# Mutating a nanobody against a Streptomyces Imm50 family immunity protein

Target, an Imm50 family immunity protein or one domain of it: MSASDWHRTLDHLGELGDLYETLPPLNLCDPFYVHFDEREESVTVGFTTTVEPSAPPPGWLENAVNTVEFYLLFSGVAEARVFGWGPAQAQHAGLAVKDGRVLATLGNPGTGVEFRARSVHVSKTRVYKAAVSP

Starting nanobody, numbered sequentially rather than by an antibody scheme: QVQLVESGGGLVQPGGSLRLSCAASGSGFRIKGMGWYRQAPGEQRESVASMYDGDYALYADSVKGRFTISRDNAKNTVALQMNSLKPEDTAVYYCHAPAKRGRNYYLYWGQGTQVTVSS

The predicted pose of the binder on its target:
């Protein structure tokens, strides 16, 4: 399953499905946030993308909104590994299905986060204006 | 800084073709994609076509099947082939690139090139 088919791993798209007829490939989405919640056995990963929505929300052009931020909530998380983690922002994210589980990877060469989850869905979506060029 | 330079606009009859080009230069930023917006007099600027990494291309519904965006990585350029042009395509066409530095995205625009489709 390619990076462009990652939508097939999701239980539901939430509000992200209202913005895109076809989700942007995950490699065009920049991860910026990872939160592990041991009590809920969950991981939340935040992404931003500049790929334009096919169905933009009301006010998109009027408010110069041009960034979509969304969060993936992974539930039933097991076998989480964090290795070589540092301040560098992860440049790669991947999702795959193996043996009925979602395998997630985030990272850079030599650093990263890997885990398995029972399920994943989009838990929150926002849109906002990108920074003005200098 | 990122600099974007457009070329290829002009006057053409309905049904004709034009090819726009945009070259990007600059340092200190990672360009996230390149594309084209257009703005006709009295209208809002609208997206036309965009090209992202992995040859991922998106088109406005009004231009699908008539316009093709492509890129030349060796020249760091994108081109918009515009076929079957209609008077409604008349607009100033702007090259556009979102670029990343650190955690921030910056939006860069070219100066625009006029496309006029008229008898």
């Amino acid at each position: 399953m390619s990076a462009s088919d990652w939508h097939r791993t999701l239980d539901h798209l939430g509000e992200l499905g209202d913005l895109y007829e076809t989700l942007p490939p995950l490699n065009l989405c920049d991860p910026f946030y990872v939160h592990f919640d041991e009590r809920e056995e969950s991981v939340t990963v935040g992404f931003t993308t500049t790929v334009e929505p096919s169905a933009p929300p009301p006010g998109w052009l009027e408010n110069a909104v041009n960034t979509v931020e969304f969060y993936l909530l992974f539930s039933g998380v097991a076998e989480a590994r964090v290795f070589g983690w540092g301040p560098a922002q992860a440049q790669h994210a991947g999702l795959a299905v193996k043996d009925g589980r979602v395998l997630a990877t985030l990272g850079n060469p030599g650093t990263g986060v890997e885990f398995r989850a029972r399920s994943v869905h989009v838990s929150k979506t926002r849109v906002y204006k990108a920074a003005v060029s200098p | 800084q990122v600099q974007l330079v457009e070329s290829g606009g002009g006057l053409v009859q309905p049904g004709g073709s034009l090819r726009l080009s945009c070259a990007a230069s600059g340092s200190g930023f990672r360009i996230k994609g390149m594309g084209w917006y257009r703005q006709a007099p009295g209208e809002q600027r609208e997206s036309v076509a965009s090209m992202y990494d992995g040859d991922y291309a998106l088109y406005a519904d009004s231009v699908k099947g008539r316009f093709t965006i492509s890129r030349d990585n060796a020249k760091n350029t994108v081109a918009l082939q515009m076929n079957s042009l209609k008077p409604e395509d008349t607009a100033v066409y702007y090259c556009h690139a979102p670029a990343k530095r650190g955690r921030n995205y910056y939006l860069y625009w070219g100066q625009g090139t006029q496309v006029t489709v008229s008898s």

All structures and changes in binding described here came from computation, not from experiment.

## Trial 1: Y106F

The CDR3 mutation Y106F was predicted to weaken binding. The nanobody's Y106 had packed against A131, V132 and S133 at the target's C-terminal end. Phenylalanine kept the ring and dropped only the hydroxyl, yet the variant could not be placed reliably on the target. No hydrogen bond had been seen for that hydroxyl, so the contacts did not explain the result. The starting design remained the baseline.

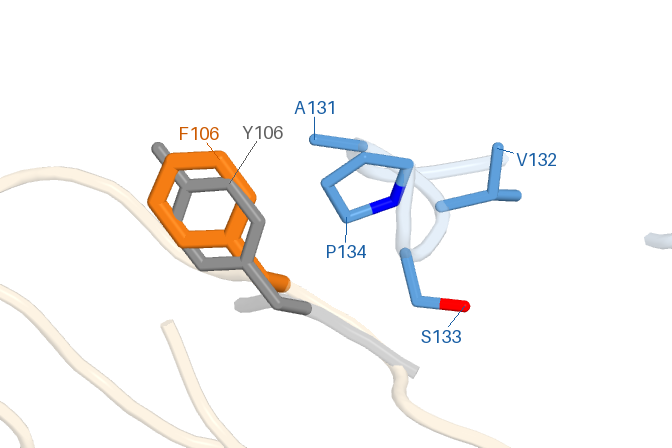
Y106F beside target residues A131 to P134, with the old side chain in gray, the new one in orange and the target's residues in blue. Each close-up shows one of several predicted models, with close polar atoms joined by dashes; some don't hold up in repeat predictions, and the text doesn't count them.

## Trial 2: L107I

Predicted binding strengthened with L107I, one step further along CDR3. Leucine had rested against target N66. Isoleucine kept that contact and added a backbone-to-backbone hydrogen bond with target A131. Because isoleucine branches close to the main chain and favors extended conformations, it may have held the loop in a shape suited to this pairing. L107I entered the baseline.

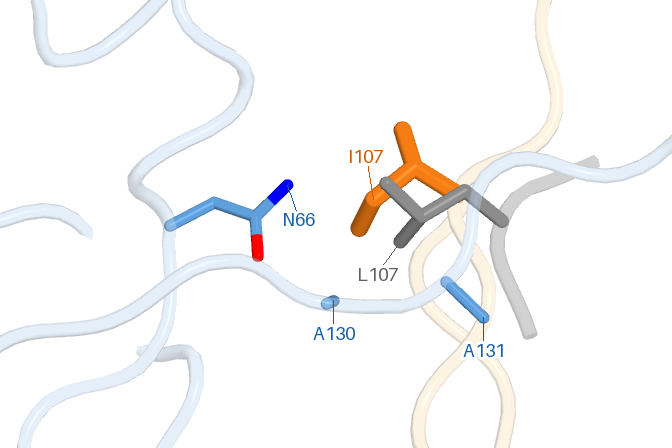
L107I with target residues N66, A130 and A131.

## Trial 3: D55G, A57P, A99V and I107L

Together, D55G and A57P in CDR2 and A99V and I107L in CDR3 were predicted to weaken binding sharply. The nanobody's D55, A57 and A99 had made no lasting contact with the target, while I107L undid the previous gain. No reliable complex emerged. Glycine loosens a backbone and proline restricts it, so CDR2 may have changed shape, but the four effects could not be separated. None was kept.

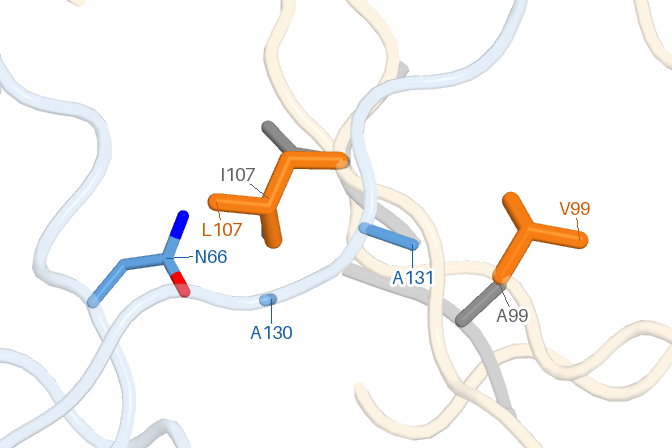
I107L and A99V near target N66, A130 and A131, with the variant overlaid on the earlier design's pose.

## Trial 4: L58F

A large predicted loss of binding followed L58F in CDR2. The leucine had only grazed target V51 and E52, and with phenylalanine the nanobody's placement became uncertain. A rigid ring may have fitted poorly at this edge of the interface. The baseline kept L58.

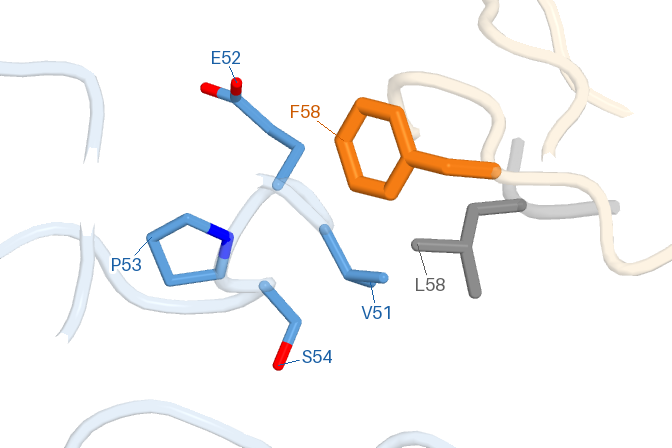
L58F beside target residues V51 to S54.

## Trial 5: Y52F, D53T, Y56D and Y106T

Combining Y52F, D53T and Y56D in CDR2 with Y106T in CDR3 was predicted to weaken binding greatly. The nanobody's Y52 had packed against target L28 and V51 and hydrogen-bonded to the backbone of target E52. Its Y56 had covered target P25 and L28, D53 had brushed L28, and Y106 had lain against A131.

The set removed a hydroxyl and two aromatic rings, and put a charge beside a nonpolar patch. Any of these could have explained why no dependable binding arrangement was found. The baseline stood.

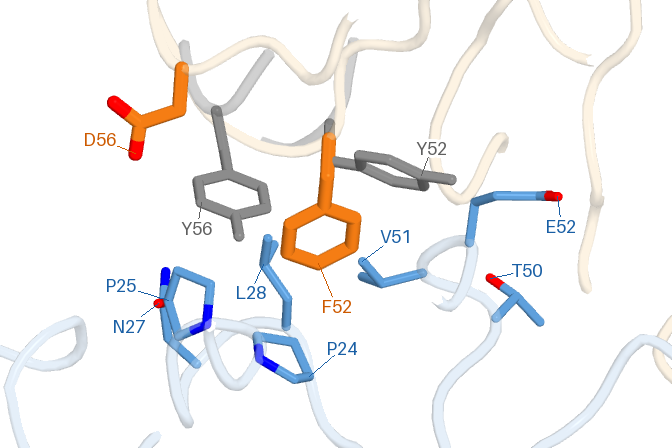
Y52F and Y56D superimposed on the earlier design's pose, with target residues including P25, L28, V51 and E52.

## Trial 6: L58M

L58M, too, was predicted to weaken binding severely. Methionine is hydrophobic like leucine, but longer, unbranched and more flexible. The light touch on target V51 and E52 gave way to a complex that could not be modelled with confidence. Ring bulk therefore could not be the whole story at this position, and leucine's particular shape seemed to matter. The mutation was dropped.

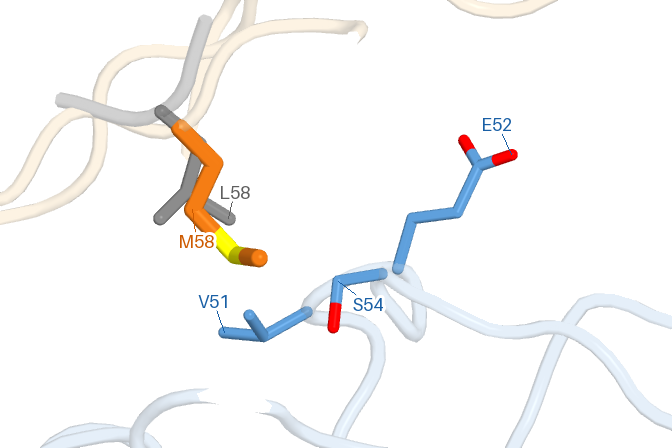
L58M next to target V51, E52 and S54.

## Trial 7: K32N, Y52F, P98D and Y106I

Predicted binding fell steeply with K32N, Y52F, P98D and Y106I, which spanned all three CDRs. In the baseline, nanobody K32 formed a salt bridge with target D30, Y52 bonded to the backbone of target E52, P98 packed against target T50, and Y106 against target A131.

The variant had no trustworthy placement. Removing a positive charge and adding a negative one plausibly suited the acidic D30 and E52 poorly, although no single mutation could be blamed. All four were discarded.

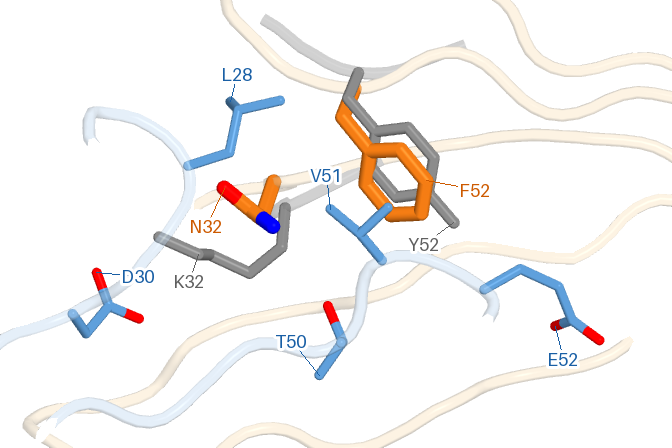
Y52F and K32N mapped onto the earlier design's pose, with target residues including L28, D30 and E52.

## Trial 8: P98R

P98R in CDR3 was predicted to strengthen binding. Proline had simply packed against target T50. Arginine hydrogen-bonded to both the side chain and the backbone of T50, and packed against T50 and target E52. Its long arm and positively charged, hydrogen-donating tip probably suited this polar, acidic spot.

Other nanobody residues adjusted as well. S50 and Y52 gained hydrogen bonds to target E52, and K32 came to rest on target T50, while Y105 lost a backbone hydrogen bond with target A131. P98R joined L107I in the baseline.

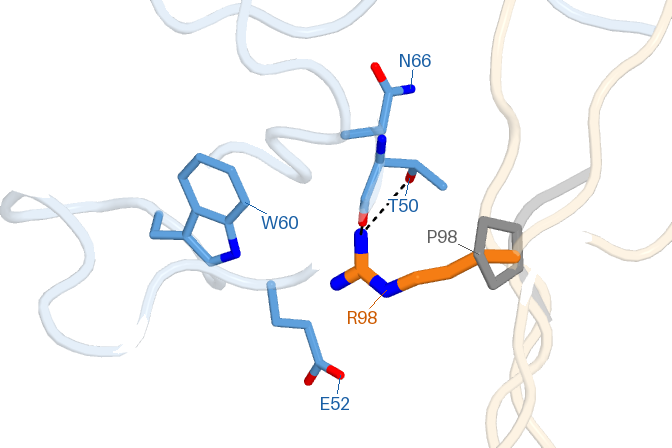
P98R among target residues T50, E52, W60 and N66.

## Trial 9: G54E

With G54E in CDR2, binding was predicted to weaken. Glycine had made no persistent contact, and glutamate added a hydrogen bond to target N27. However, the nanobody's Y52 lost its packing against target L28 and a hydrogen bond to target E52. The new bond at the rim apparently did not repay the disturbance at the center, so G54 stayed.

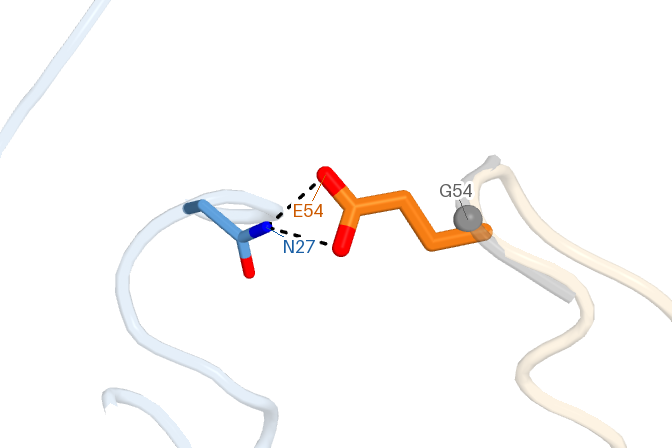
G54E and target N27.

## Trial 10: R98Y

Replacing the new arginine through R98Y was predicted to weaken binding markedly. R98 had hydrogen-bonded to target T50 and lain along target E52, whereas the tyrosine variant had no well-defined position on the target. A stiff, neutral ring probably could not reproduce those bonds, and it may have crowded a site that had accepted the small proline. The baseline retained R98.

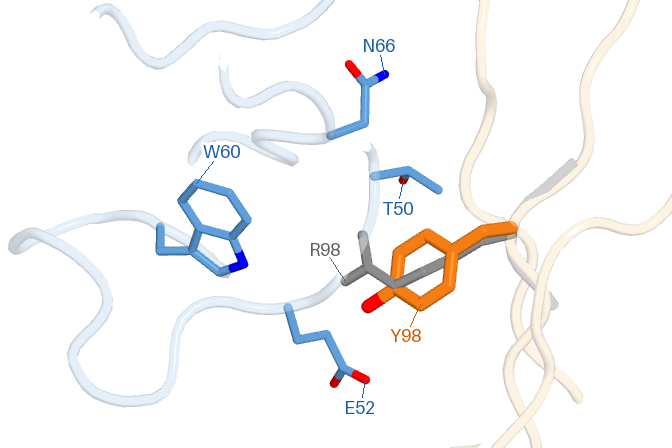
R98Y set onto the earlier design's pose, with target T50, E52, W60 and N66.

## Trial 11: L58Y

L58Y was predicted to weaken binding substantially. Tyrosine packed against target E52, which leucine had hardly reached. In exchange, nanobody S50 and Y52 lost hydrogen bonds to that glutamate, and K32 lost its contact with target T50. Together with the phenylalanine and methionine results, this suggested that longer side chains at position 58 upset the arrangement around target E52. Leucine was kept.

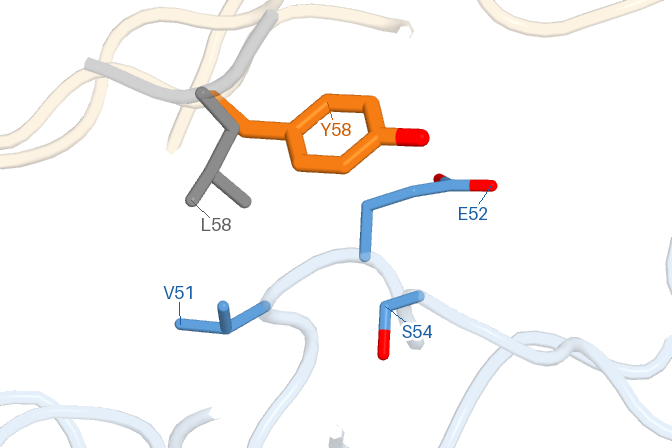
L58Y alongside target V51, E52 and S54.

## Trial 12: R30L, D53N, Y56N and K100E

The combination of R30L in CDR1, D53N and Y56N in CDR2, and K100E in CDR3 brought a large drop in predicted binding. Nanobody R30 and D53 had only skimmed target D30 and L28, respectively. Y56, however, had packed across target P24, P25 and L28, and K100 had formed a salt bridge with target D30.

No convincing complex was obtained. Charge repulsion between the new glutamate and target D30 was one likely cause and loss of the Y56 ring another, but neither was tested alone. The baseline did not change.

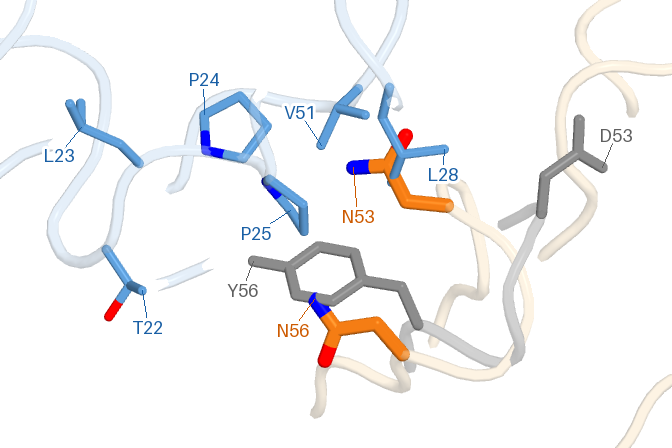
Y56N and D53N overlaid on the earlier design's pose, with target residues including P24, P25 and L28.

## Trial 13: F29S, K32V, D53S and Y106F

F29S and K32V in CDR1, D53S in CDR2 and Y106F in CDR3 were together predicted to strengthen binding. Nanobody position 29 made no steady contact before or after. V32 gave up the salt bridge with target D30 but still packed against target T50. S53 lightly touched target N27 as well as L28. F106 lay along target A131 to P134, where tyrosine had covered V132 to P134.

Elsewhere, nanobody Y56 lost contact with target P24, and Y105 lost a hydrogen bond to target T48. The contacts offered no clear explanation for the gain, and no one mutation could take the credit. All four entered the baseline.

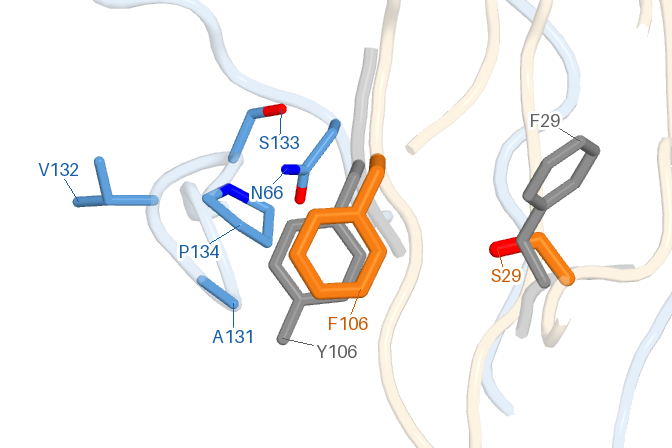
Y106F and F29S, shown with target N66 and A131 to P134.

## Trial 14: Y52W

Predicted binding was far weaker after Y52W. The nanobody's tyrosine had packed against target L28, T50 and V51 while hydrogen-bonding to both the backbone and the side chain of target E52. Tryptophan is larger and lacks the hydroxyl, so it probably could not do both jobs, and the variant's placement was unreliable. Y52 was retained.

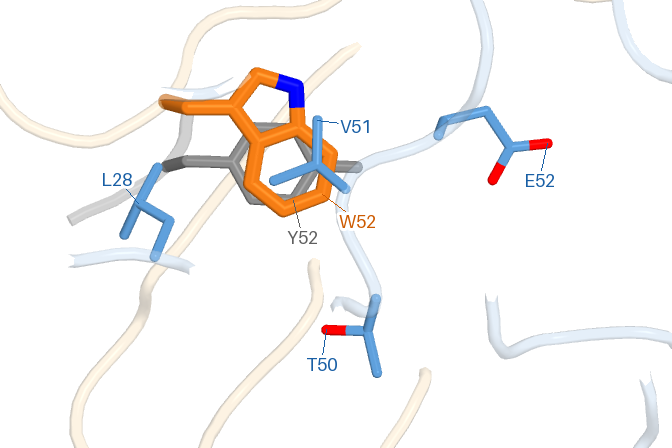
Y52W amid target L28, T50, V51 and E52.

## Trial 15: F106Y

The reversal F106Y left predicted binding essentially unchanged. Tyrosine packed only against target A131, whereas phenylalanine had spanned A131 to P134. Nanobody K100 gained a hydrogen bond to target Q89, and W109 lost its contact with target L61.

This suggested that the gain in trial 13 came mainly from the other mutations. Since Y106F had been unfavorable in trial 1, the hydroxyl's value appeared to depend on the surrounding sequence. The baseline kept F106.

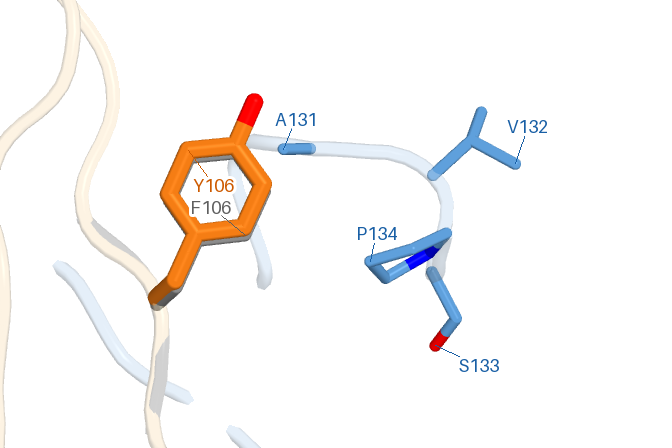
F106Y against target residues A131 to P134.

## The final design

The best design carried F29S, K32V, D53S, P98R, Y106F and L107I. It was predicted to bind much more strongly than the starting nanobody, and its interface was modelled with confidence.

Final sequence: QVQLVESGGGLVQPGGSLRLSCAASGSGSRIVGMGWYRQAPGEQRESVASMYSGDYALYADSVKGRFTISRDNAKNTVALQMNSLKPEDTAVYYCHARAKRGRNYFIYWGQGTQVTVSS

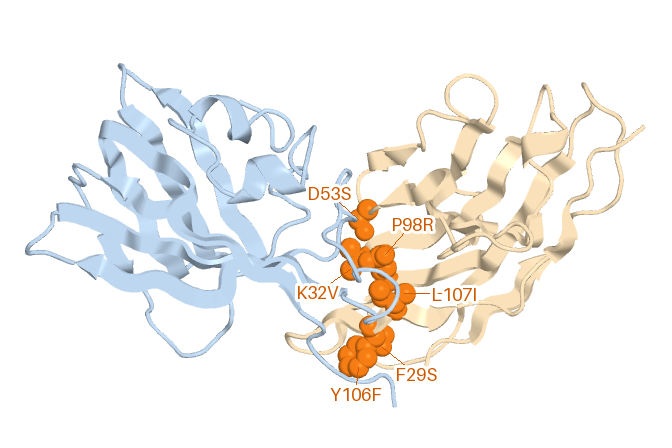
The whole final complex, with the target in pale blue, the nanobody in pale orange and the side chains that differ from the start as orange spheres.

## What this target wants from a binder

The predictions favored a cluster of hydrogen-bonding side chains around the target's loop residues T50 to E52. In the final model, nanobody Y37, S47, S50 and Y52 all bonded to E52, while R98 formed a salt bridge with it and bonded to T50. Tyrosine suited position 52, and arginine suited position 98.

Near the target's D30, on a strand, the favored designs kept the positive K100 and the hydrogen-bonding Y105, whose ring also packed against target T48 to T50 and T67. Lysine at position 32 was dispensable in the final setting. Nonpolar packing completed the interface: nanobody Y56 on target P25 and L28, I107 on N66, and framework Y37, R45 and W109 on L61. Either aromatic tried at position 106 served against the target's C-terminal end in the final sequence.

The predictions disfavored tryptophan at nanobody position 52, tyrosine at 98, glutamate at 54 and every replacement tried for L58. Sets that put acidic residues at 56, 98 or 100 also fared poorly, though those mutations were never isolated. Above all, the models argued against adding a contact at the rim at the cost of the bonds around target E52.